The starting design was a 123-residue nanobody modelled against the transcriptional activator protein CzcR from the Parcubacteria group.

Target sequence: MKKKILVIEDDFPLASALKNKLSKEGFSVRVARNGKSGLETFVSYKPDLILLDIVMPIMDGMEMLRLLRLEPSGKEAKVIVLTNLNDAAKTAQAVQRGVRDYLVKSDWKMADLIKKVKEKLK

Starting nanobody: QVQLQESGGGLVQAGGSLRLSCTASGRISRLYAMGWFRQAPGKDREFVAAISMIDGSTDNAGSVKGRFTISRDNAKNTVYLQMNSLKPEDTAVYYCAALIRERDSGFELRWYWGQGTQVTVSS

Residues are numbered sequentially along each chain, without an antibody scheme. The nanobody's framework residues Phe37, Phe47 and Trp113, with Trp111 of CDR3, covered the target helix around Ala92 and Val95. CDR3 also ran along the target's Tyr102–Val104 strand and formed salt bridges to its Asp107 and Lys116, while CDR1 and CDR2 lay near target Leu85 and Ala89.

All structures here were computed, and every verdict on binding came from a prediction about the interface rather than a measurement. Each variant was built from the incumbent, the best design up to that point, and compared with it.

## Leu99→Tyr

Leu99, in the binder's CDR3, grazed target Ala88, Thr91 and Tyr102. Compared with the incumbent, the tyrosine variant showed a loss of predicted affinity. It had no reliable pose, but a rigid phenol may have been too large for this space.

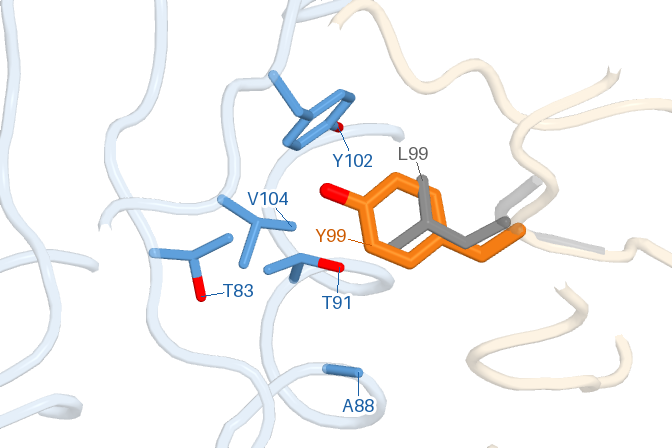
Leu99→Tyr near target Ala88, Thr91 and Tyr102, with the old side chain gray, the new one orange and target residues blue. Throughout, dashed lines are the polar contacts of just the one model drawn; the discussion ignores those that don't recur across predictions.

## Asp59→His

The binder's Asp59, in CDR2, hydrogen-bonded to target Gln93. Histidine appeared detrimental to modelled binding. The complex could not be placed with confidence; perhaps the ring could not accept that bond as the carboxylate had.

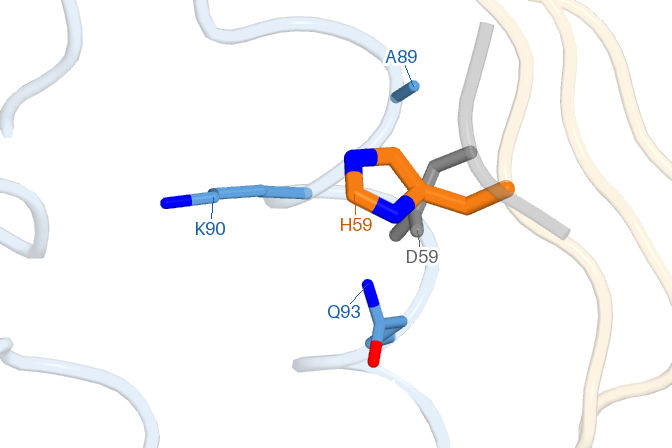
Asp59→His beside target Ala89, Lys90 and Gln93.

## Tyr32→Trp

In CDR1, Tyr32 rested against target Leu85 and Val104 and hydrogen-bonded to Asp107. Following the mutation to tryptophan, the nanobody was predicted to bind more weakly. Its pose was uncertain, though the larger indole plausibly crowded the site.

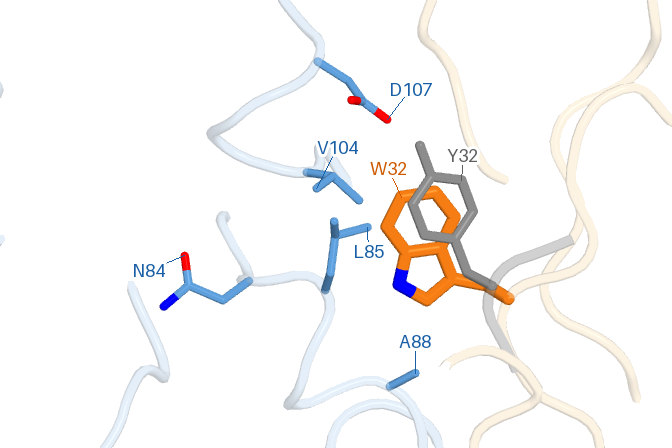
Tyr32→Trp with target Leu85, Val104 and Asp107.

## Ala50→Arg

Ala50 of CDR2 sat against target Ala89. The arginine variant's predicted engagement faded sharply, and no dependable pose emerged. Two alanines in contact leave little room, so a long, charged side chain probably could not fit.

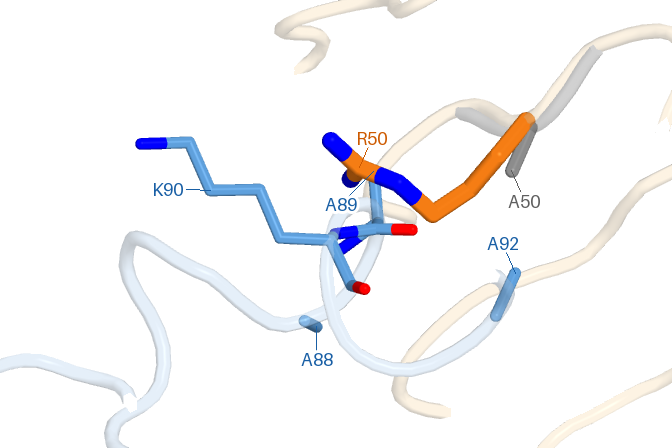
Ala50→Arg, laid onto the earlier design's pose, near target Ala88, Ala89 and Ala92.

## Ile51→Asn, Ser52→Val, Ser105→Asn and Arg110→Ile

In CDR2, Ile51 brushed target Ala89, and Ser52 brushed Leu85, Ala88 and Ala89. In CDR3, Ser105 just reached target Asp112, while Arg110 had no lasting contact. The computed verdict was a large loss in affinity. With no trustworthy pose, no single mutation could be blamed, and the starting design remained the incumbent.

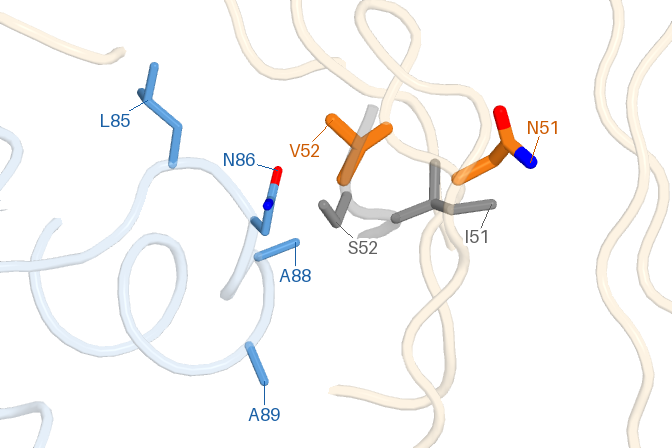
Ser52→Val and Ile51→Asn near target Leu85, Asn86, Ala88 and Ala89.

## Ser52→Asn

Here the binder's Ser52, in light contact with target Leu85, Ala88 and Ala89, was mutated alone. The variant showed a gain in predicted affinity and became the incumbent. Asn52 hydrogen-bonded to the target backbone at Leu85 and Asn86, while binder Ala33 and Leu99 settled against target Ala89 and Ala88, respectively. The longer amide apparently reached backbone groups that serine could not.

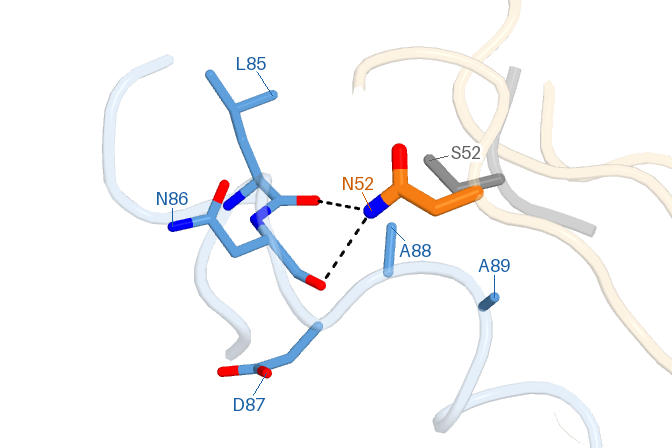
Ser52→Asn beside target Leu85, Asn86, Ala88 and Ala89.

## Leu109→Met

Leu109 of CDR3 lay against target Tyr102 and Leu103. Methionine appeared severely detrimental to predicted binding, leaving no credible pose. Both residues are hydrophobic, so leucine's branched shape may have mattered, though the contacts did not explain so large an effect.

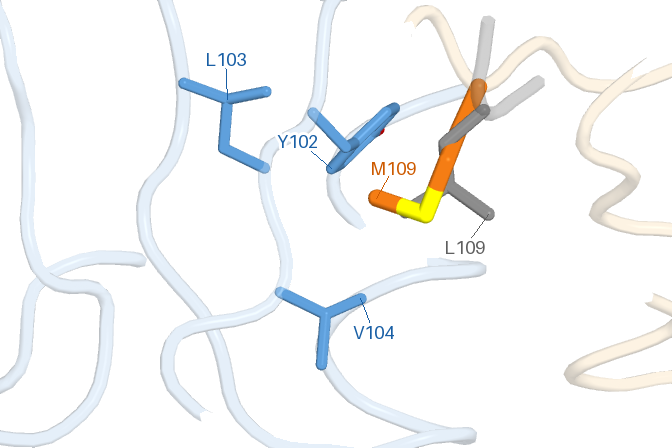
Leu109→Met against target Tyr102, Leu103 and Val104.

## Asp55→Ser, Asp59→Val, Leu109→Gly and Trp111→Phe

In the binder, Asp55 skimmed target Asn86, Asp59 bonded to Gln93, and Leu109 covered Tyr102 and Leu103. Trp111 hydrogen-bonded to target Thr91 and pressed on it and on Ala92, Val95 and Tyr102. After these mutations, the nanobody was expected to bind far more weakly. The pose was unresolved. Two hydrogen-bonding groups and much nonpolar surface had gone at once, and their individual costs could not be separated.

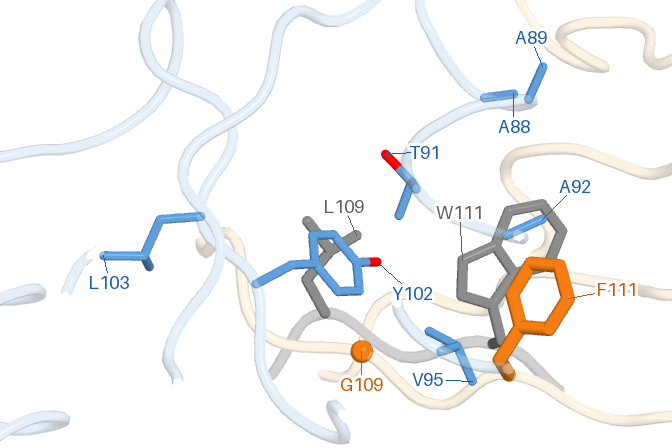
Trp111→Phe and Leu109→Gly near target Thr91, Ala92, Val95, Tyr102 and Leu103.

## Phe107→Gly

The binder's Phe107, in CDR3, leaned on target Trp108 and Asp112. The glycine variant's modelled engagement remained about steady, and the incumbent was kept. Glycine made no persistent contact, suggesting that the ring had contributed little on balance.

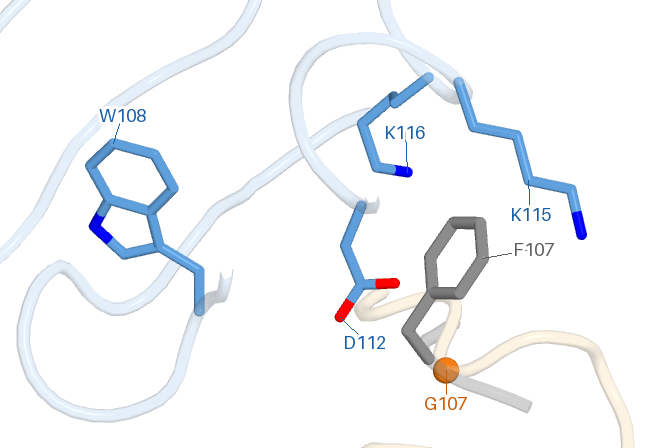
Phe107→Gly near target Trp108, Asp112 and Lys116.

## Ile54→Ser

Ile54, in CDR2, made only glancing contact with target Leu85. For serine, the prediction pointed to a gain in affinity, and the mutation was carried forward. Ser54 nestled against target Leu85 and hydrogen-bonded to Asn86. Binder Asn52 now also touched Asn86, and exchanged its bond to the Leu85 backbone for bonds to that of Ala88 and Ala89. A small polar residue probably let the two loops approach more closely.

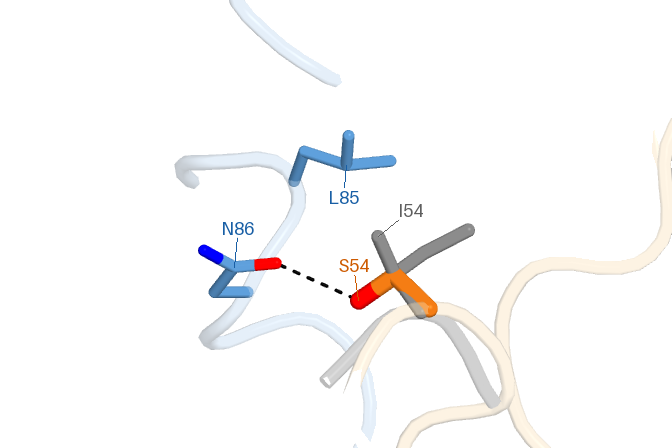
Ile54→Ser beside target Leu85 and Asn86.

## Ile100→Ala

Ile100 of CDR3 had no regular contact with the target. The alanine variant showed lower predicted affinity than the incumbent. Alanine made no such contact either, yet binder Asn52 lost its new contacts and returned to the target's Leu85 backbone. Isoleucine may have supported the binding loops from within.

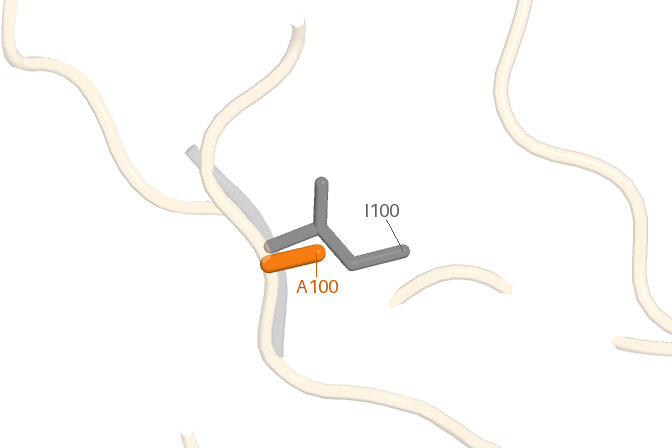
Ile100→Ala, with no target residue close enough to be drawn.

## Ser57→Phe

Ser57 of CDR2 lightly touched target Asn86. Phenylalanine appeared inconsequential for computed binding and was not retained. The ring met target Lys90, but among other shifts, binder Trp111 lost its hydrogen bond to target Thr91. Gains and losses may have cancelled.

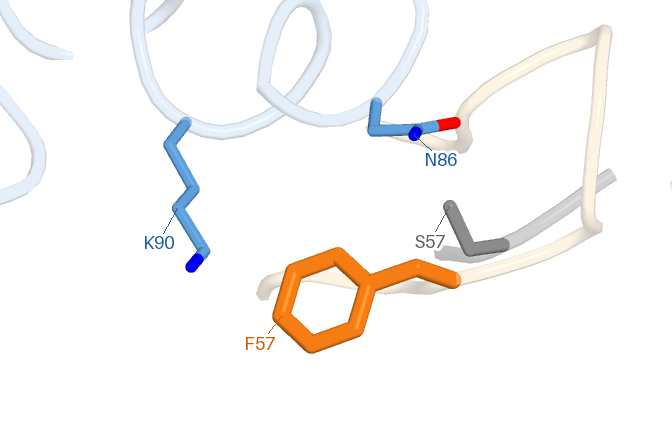
Ser57→Phe near target Asn86 and Lys90.

## Tyr32→Val, Glu102→Leu, Arg103→Pro and Gly106→Gln

The binder's Tyr32 contacted target Leu85, Val104 and Asp107, hydrogen-bonding to the last; the other three residues, all in CDR3, had no stable target contact. Following these mutations, the nanobody was predicted to bind more strongly, and all four entered the incumbent.

Val32 kept only the contact with target Leu85, Gln106 grazed Asp107, and binder Leu102 and Pro103 stayed clear. Elsewhere, contacts shifted, with binder Asn52 regaining its bond to the target's Leu85 backbone. These changes did not clearly explain the gain. Proline might have stiffened CDR3, but no mutation was tested alone.

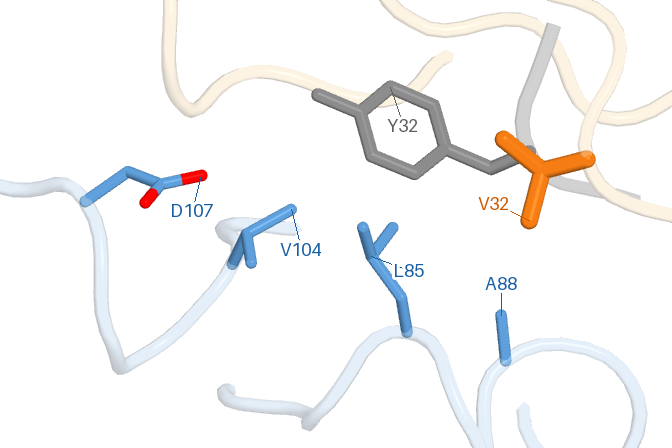
Tyr32→Val with target Leu85, Val104 and Asp107.

## Arg101→Ile

Arg101 of CDR3 formed a salt bridge with target Asp107. The isoleucine variant's predicted engagement weakened. Ile101 merely brushed target Leu85, and added packing of binder Trp111 on target Thr91 apparently could not replace the charge pair.

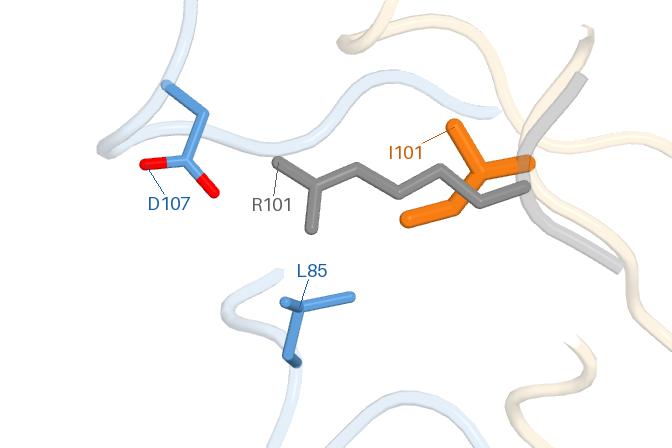
Arg101→Ile near target Leu85 and Asp107.

## Asp104→Glu

Asp104, also in CDR3, made no sustained contact with the target. The computed verdict on glutamate was no real difference in affinity, so aspartate stayed. Glu104 likewise remained clear of the target, as might be expected of a slightly longer side chain with the same charge.

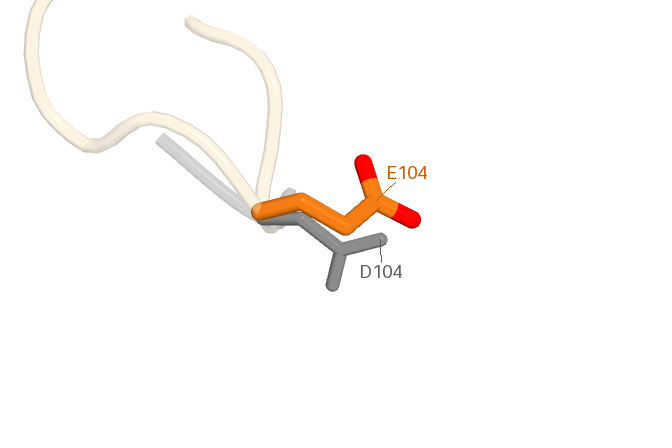
Asp104→Glu, with no target residue near enough to be shown.

## Val32→Ser, Asn52→Arg, Pro103→Arg and Gln106→Pro

Binder Val32 rested on target Leu85, and Asn52 bonded to that residue's backbone; Pro103 had no steady contact, and Gln106 skimmed target Asp107. Against the incumbent, this variant showed a large loss of predicted affinity and could not be positioned reliably. Arginine was plausibly too bulky for position 52, although any of the four mutations could have contributed.

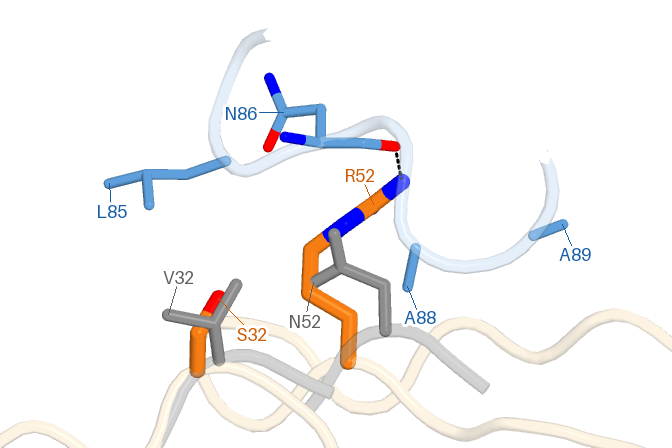
Asn52→Arg and Val32→Ser near target Leu85, Asn86, Ala88 and Ala89.

## What the target asked of a binder

The best design carried Tyr32→Val, Ser52→Asn, Ile54→Ser, Glu102→Leu, Arg103→Pro and Gly106→Gln. It was predicted to bind far better than the start, with moderate confidence in its interface.

Final nanobody: QVQLQESGGGLVQAGGSLRLSCTASGRISRLVAMGWFRQAPGKDREFVAAINMSDGSTDNAGSVKGRFTISRDNAKNTVYLQMNSLKPEDTAVYYCAALIRLPDSQFELRWYWGQGTQVTVSS

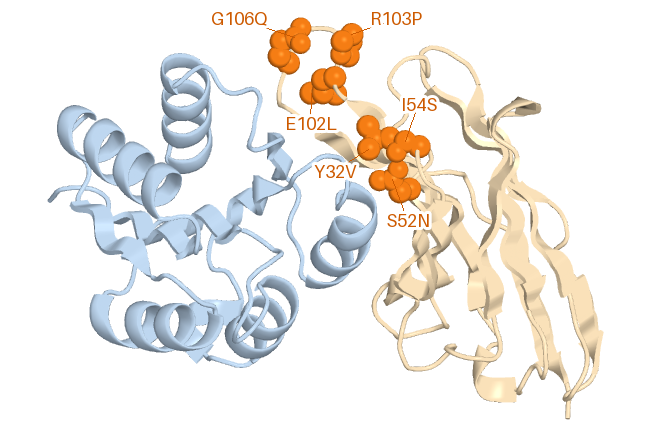
The whole final complex, with the target pale blue, the binder pale orange and side chains that differ from the start as orange spheres.

The predictions favored a hydrophobic core surrounded by well-placed polar partners. Binder Phe37, Phe47, Trp111 and Trp113 covered the target helix around Ala92 and Val95, though none was mutated alone. Leucine suited position 109, on the target's Tyr102–Val104 strand. Binder Arg101 supplied a positive charge for target Asp107, Asp59 an acceptor for Gln93, and the untested Glu108 a negative charge for Lys116.

Near the target's Leu85–Asn86 loop, the predictions preferred compact polar side chains: asparagine at binder position 52 and serine at 54, although the serine's contacts did not persist in the final model. They disfavored added bulk at binder positions 32, 50 and 99, replacing Asp59, Arg101 or Leu109, and trimming Ile100 despite its lack of target contact. The ring at binder position 107 appeared dispensable, and adding one at 57 brought no predicted benefit.